Client: The target is a DUF6869 domain-containing protein from Verrucomicrobiae: MDLPQPTVEELAASWLSGEDYTMSDGVFDAPEMAWQAILKIMQHALTDKQLALLAAGPLETLLAHHGVEFIDRIEAEAKRSPSFAHLLGGVWRREMDPALWQRVQTARGGKSW

The starting design is a 63-residue minibinder: MRRLTIRESIRVLAFRLQNIGPDRPAERLLERAKDAYDDDADDAEIEYYLAELEAMLDRIEAQ

Predicted complex (target, then binder):
Amino acid sequence: MDLPQPTVEELAASWLSGEDYTMSDGVFDAPEMAWQAILKIMQHALTDKQLALLAAGPLETLLAHHGVEFIDRIEAEAKRSPSFAHLLGGVWRREMDPALWQRVQTARGGKSW
Amino acid sequence: MRRLTIRESIRVLAFRLQNIGPDRPAERLLERAKDAYDDDADDAEIEYYLAELEAMLDRIEAQ
């Protein structure tokens, strides 16, 4: 619906409402904004469905296409936030290089779900 | 209201199962859905496994 570029807050709100589960355009074109939106969304009390969709959609897509750029920040956030480390359990490897995937698995600390 | 993709649907049910705890029949259905997805099976086959899994989880959570 909205063709103008959203703010981080607008992107997060749209995702939380269920209008845009993937953030696909944001991740490909503006990965920094997608990263900030993921962090903003994590500030909310999320349902199980929302957590699963956040992992499978924006977070996995960000790692699959921009993982080298964001992996240091992914690791730092997983260390600071047990909830974020848990979220990483829902990320599938997809096309990630083995080295990147190993770092993701290490950062999550647990088993995948 | 947006419809979930098959990949997203699998992930939602995987998370529900994780929170419920171990259940071998549900785990097998999830594995079948994941394997079918990885093998590029028809959507109808994958959706069948997911529908069975969802019904099973709904029963468990209703207790």

Where do they meet?

Consultant: The binder's first helix lies across the target's helical residues D48, K49, L51, A52, L53, A56, E60, H86 and G90, and reaches its loop tryptophans W92 and W113. The binder's second helix also touches W92. Every structure and outcome here is a computed estimate, still to be confirmed by experiment. Each variant is compared with the parent sequence, the best design so far, and all swaps are in the binder.

Client: What do R2N, I10V, R11Y and F15Y do together?

Consultant: R2 grazes target Y21, and I10 rests on target W92. R11 forms a salt bridge with target E60, hydrogen-bonds to the G90 backbone and touches A56, W92 and W113. F15 covers target D48, L51, A52, H86 and W113. The variant ranks lower, with no reliable binding pose. Losing the salt bridge may matter, but the swaps cannot be separated.

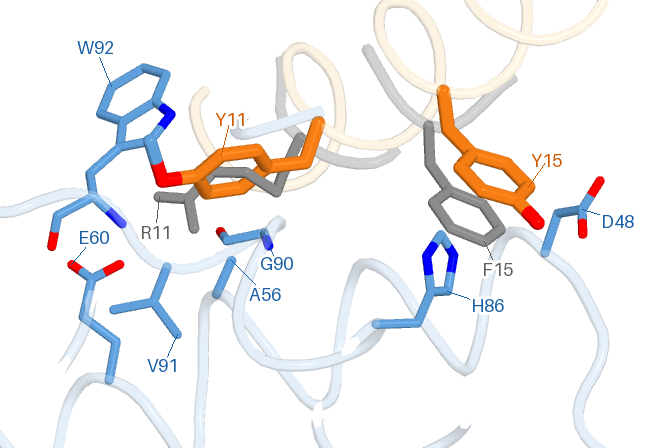
R11Y and F15Y near target D48, E60, H86 and W92, with old side chains gray, new ones orange and target residues blue. The close-ups each come from a single predicted structure, whose polar contacts are dashed; the discussion ignores those that don't recur across predictions.

Client: And A14V, where the alanine just brushes target W113?

Consultant: Predicted affinity is lower, and the pose is uncertain. A branched side chain may be too bulky beside that ring.

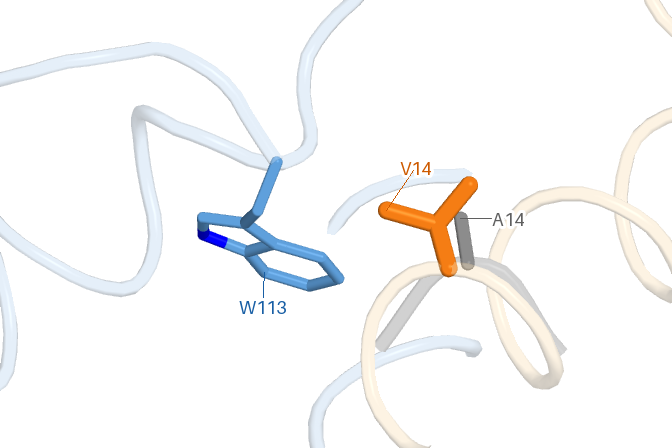
A14V beside target W113.

Client: What about F15L, D38Q, D40G and A41M?

Consultant: Of the old residues, only F15 has steady contacts, on the target patch from D48 to W113. The combination ranks higher and becomes the parent sequence. L15 keeps target D48, L51, A52 and W113 but leaves H86, while the other new residues make no steady contact. Leucine may fit this patch more easily than a rigid ring, though the swaps share the credit.

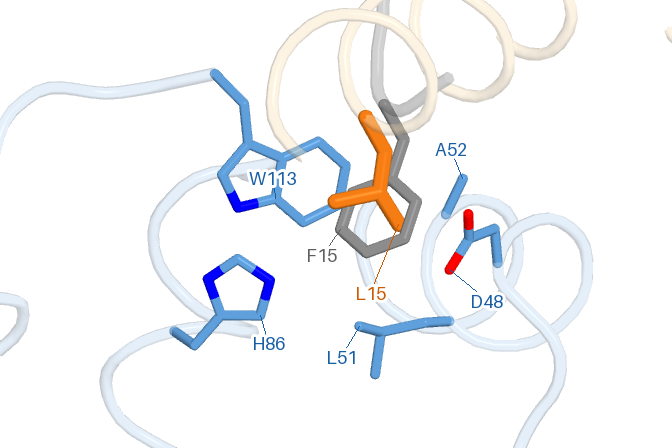
F15L among target D48, L51, A52, H86 and W113.

Client: How do R11F, A14I, L15H and R16K fare?

Consultant: R11 holds target E60 and G90, L15 fills its patch, and A14 and R16 lightly touch target W113 and D48, respectively. Predicted affinity is much lower, and no dependable pose emerges. Crowding at 11 and 14, or a more polar residue at 15, could each contribute.

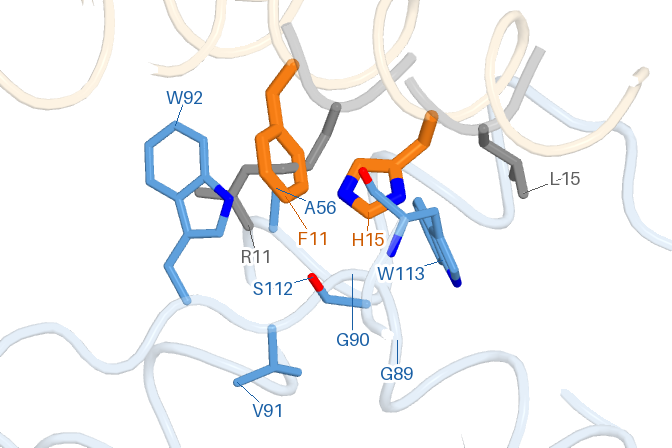
R11F and L15H overlaid on the parent's pose, near target A56, G90, W92 and W113.

Client: L4 lies against target K49 and L53, and E8 against L53. What happens with L4V and E8A?

Consultant: The pair is computed to be unfavorable, leaving the binder's placement unclear. Both swaps shorten side chains, which might uncover the hydrophobic target L53.

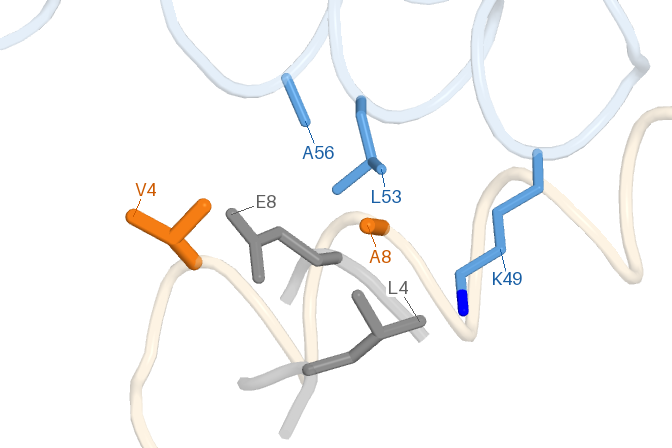
L4V and E8A near target K49, L53 and A56.

Client: And L4H alone, at that same contact with target K49 and L53?

Consultant: It ranks far lower, without a trustworthy pose. A polar ring is probably a poor substitute for leucine against L53 and the hydrocarbon stem of K49.

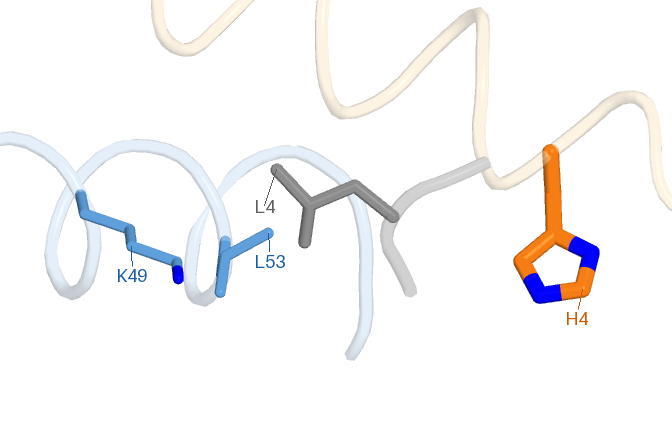
L4H overlaid on the parent's pose, beside target K49 and L53.

Client: What about M1L with L15I?

Consultant: M1 skims target K49, and L15 sits on target D48, L51, A52 and W113. Predicted affinity is essentially unchanged, so the parent sequence stays. L1 still skims K49, and I15 gives up A52, which the binder's R11 picks up. The patch seems to accept either aliphatic shape.

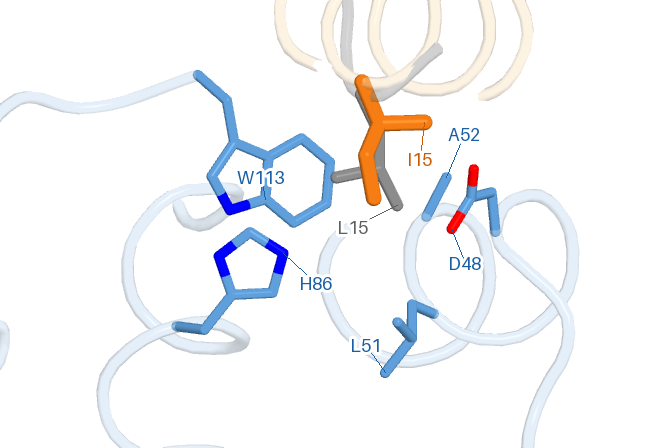
L15I among target D48, L51, A52, H86 and W113.

Client: R2 now rests on target Y21, while A14 still brushes target W113. What do R2K and A14M do?

Consultant: The variant ranks lower, and its pose is unresolved. Lysine lacks arginine's flat group for stacking on tyrosine, and methionine adds bulk at 14. Either could be responsible.

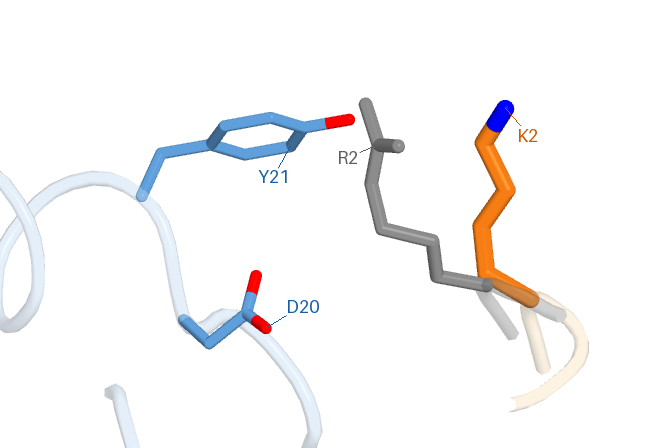
R2K overlaid on the parent's pose, near target D20 and Y21.

Client: How about R7I with L15A?

Consultant: R7 forms a salt bridge with target E60, hydrogen-bonds to the A56 backbone and lies on W92, near the like-charged R94. L15 covers target D48, L51, A52 and W113. Together the swaps are computed to be unfavorable. I7 touches W92 and R94 but makes neither polar link, and A15 loses L51 and A52. Those losses apparently outweigh the packing gained by the binder's N19 and K34.

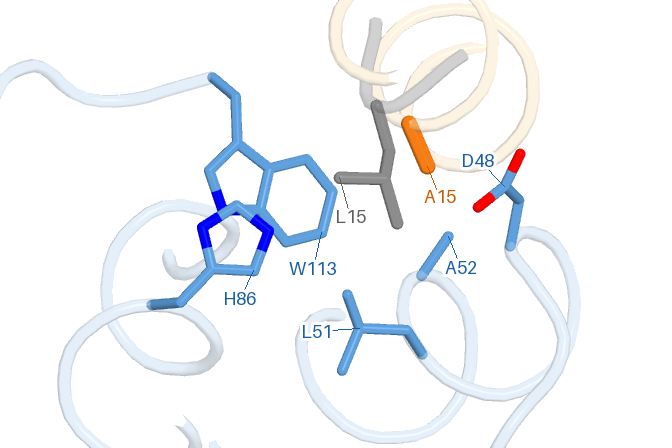
L15A among target D48, L51, A52, H86 and W113.

Client: What does R11W do, given that R11 links to target E60 and G90 and lies against A56 and W92?

Consultant: Predicted affinity is far lower, with no convincing pose. Tryptophan may simply be too large for the space.

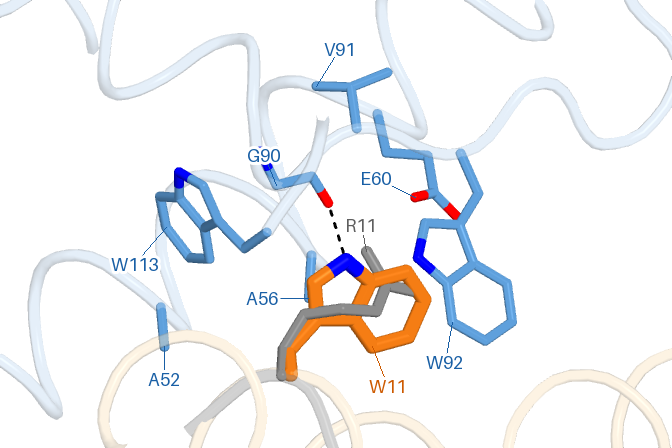
R11W near target A56, E60, G90 and W92.

Client: And R11Y alone, replacing the same contacts?

Consultant: This also ranks far lower and has no settled pose. Rigid rings seem hard to accommodate here, even with a hydroxyl available for hydrogen bonding.

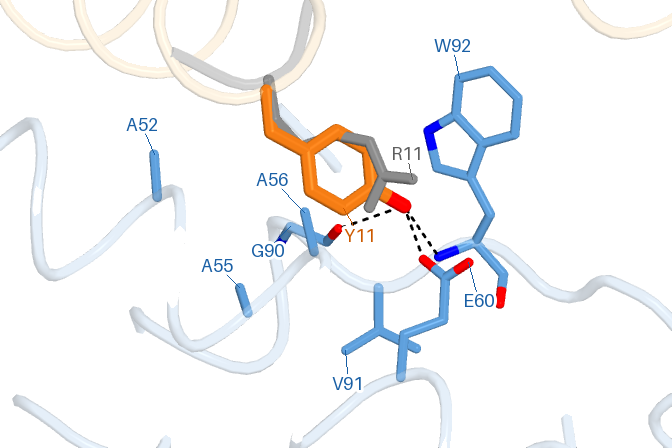
R11Y near target A56, E60, G90 and W92.

Client: K34 hydrogen-bonds to the backbone of target W113 in this parent sequence. What about K34L?

Consultant: It ranks about level and is not kept. L34 leans on target W92 instead, so hydrophobic packing may offset the lost bond.

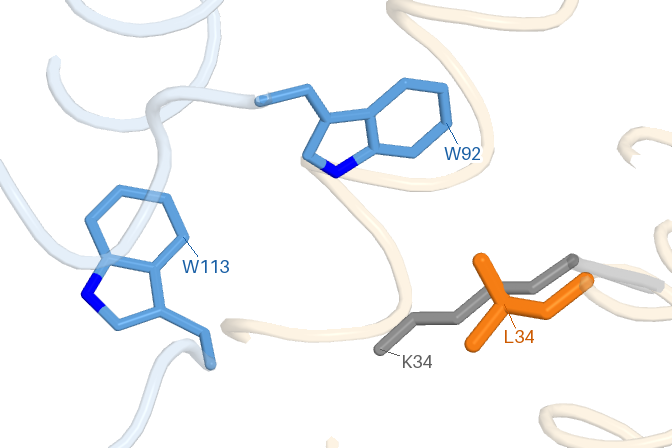
K34L beside target W92 and W113.

Client: What does R11A do at the position linked to target E60 and G90?

Consultant: Predicted affinity is much higher, and this becomes the parent sequence. A11 nestles against target A52. The binder's R7 keeps its own salt bridge with E60 and moves its hydrogen bond from the A56 backbone to G90, while still touching A56. The binder's K34 settles on target W92. Position 11 is probably cramped, which would explain the aromatic results too: alanine makes room, and R7 supplies the polar links.

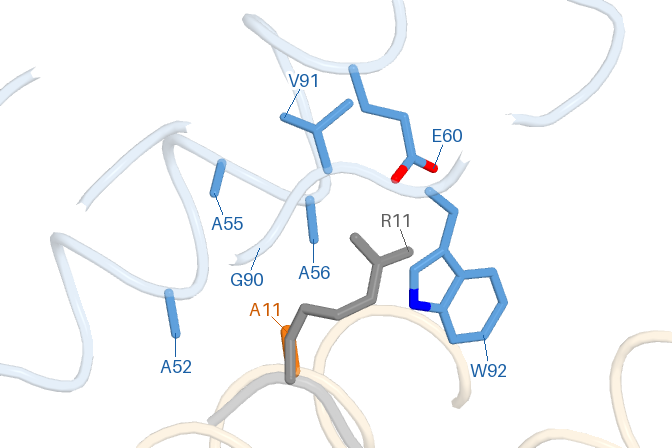
R11A near target A52, A56, E60, G90 and W92.

Client: And Q18Y with E47R?

Consultant: Q18 touches target W113, while E47, on the binder's third helix, has no steady partner. The pair is computed to be favorable and is carried forward. Y18 keeps W113 and adds target H86 and K111, whereas R47 stays out of contact. The broad ring plausibly drives the gain, though an effect of the charge reversal cannot be excluded.

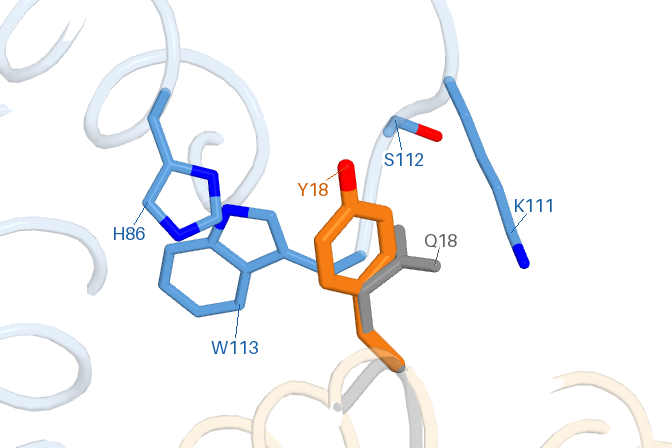
Q18Y among target H86, K111, S112 and W113.

Client: What about E31Q, where the binder's second helix has no steady target contact?

Consultant: Predicted affinity holds about even, so the parent sequence stands. Q31 finds no partner either, suggesting this charge matters little.

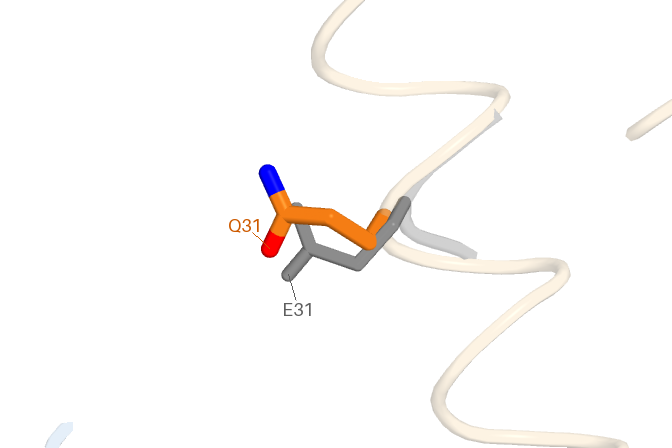
E31Q, with no target residue close enough to draw.

Client: The binder's I60, on its third helix, also lacks a steady contact. What does I60L do?

Consultant: The ranking is much the same, and the swap is left behind. L60 is a similar hydrophobic residue and likewise stays off the target.

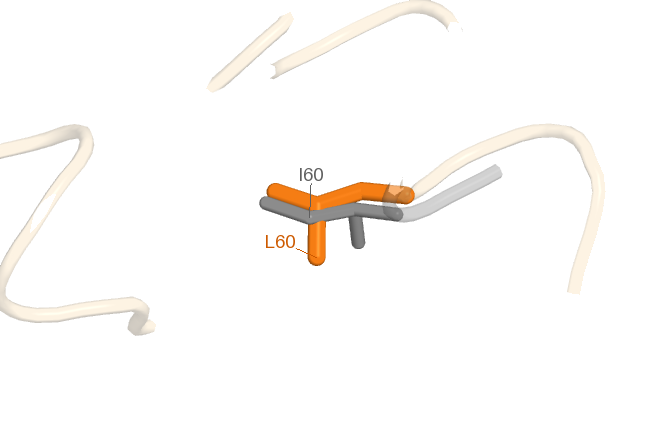
I60L, with no target residue close enough to draw.

Client: And I20L with P25E, on the first and second helices?

Consultant: Neither old residue steadily touches the target. The pair is computed to be roughly neutral and is not adopted. The replacements make no steady contact either, which probably explains it.

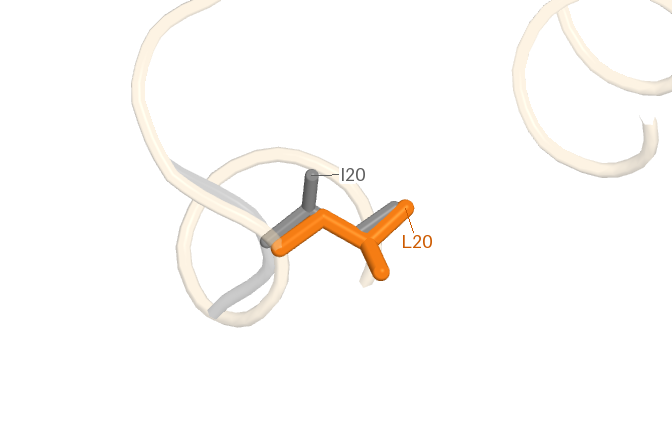
I20L, with no target residue close enough to draw.

Client: What happens with R2S and Y18I?

Consultant: R2 rests on target Y21, and Y18 spans target H86, K111 and W113. Predicted affinity is lower. S2 lets go of Y21, and I18 keeps K111 and W113 but loses H86. Shorter reach at either position could account for it.

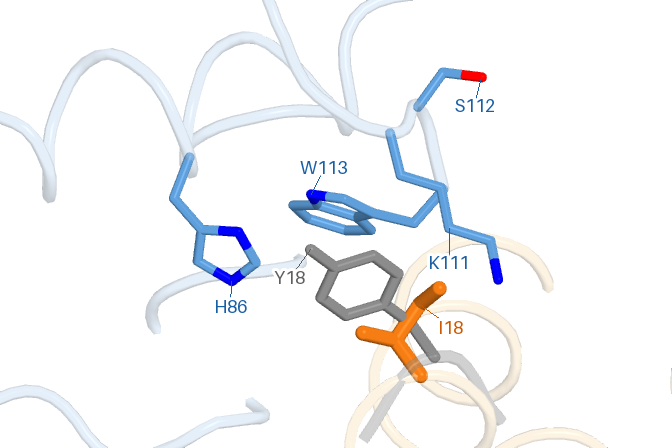
Y18I among target H86, K111, S112 and W113.

Client: Which design is best overall?

Consultant: It carries R11A, F15L, Q18Y, D38Q, D40G, A41M and E47R, ranks far higher than the start and has a confidently predicted interface. Its sequence is: MRRLTIRESIAVLALRLYNIGPDRPAERLLERAKDAYQDGMDDAEIRYYLAELEAMLDRIEAQ

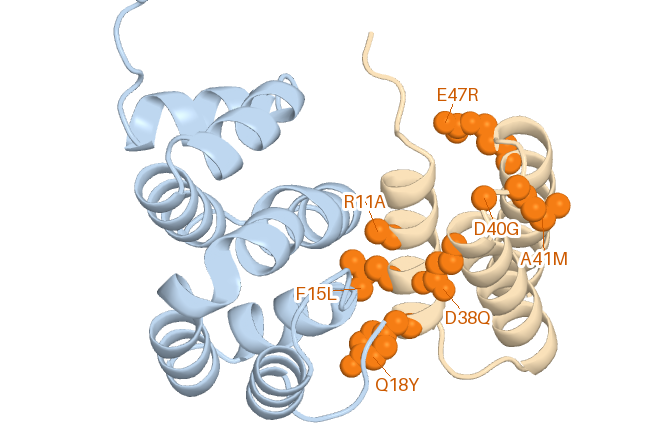
The final complex, with the target pale blue, the binder pale orange and side chains that differ from the start as orange spheres.

Client: So what does this target want from a binder?

Consultant: The predictions favor a helix with small side chains at its center and larger ones on either side. That means alanine at binder positions 11 and 14, facing target A52 and W113, and arginine at 7 to reach target E60 and the G90 backbone. They favor leucine at 4 against target K49 and L53, and leucine or isoleucine at 15 by target L51. Tyrosine at 18 spans target H86, K111 and W113, and arginine at 2 meets target Y21, though the evidence for 2, 7, 15 and 18 comes from combined swaps.

In the final model, the binder's N19 also hydrogen-bonds to target D48, while its I10, K34, Y37 and Q38 surround target W92. The predictions argue against aromatic rings at 11, added bulk at 14 and histidine at 4, and show little to gain from the swaps at 20, 25, 31 and 60, away from the interface.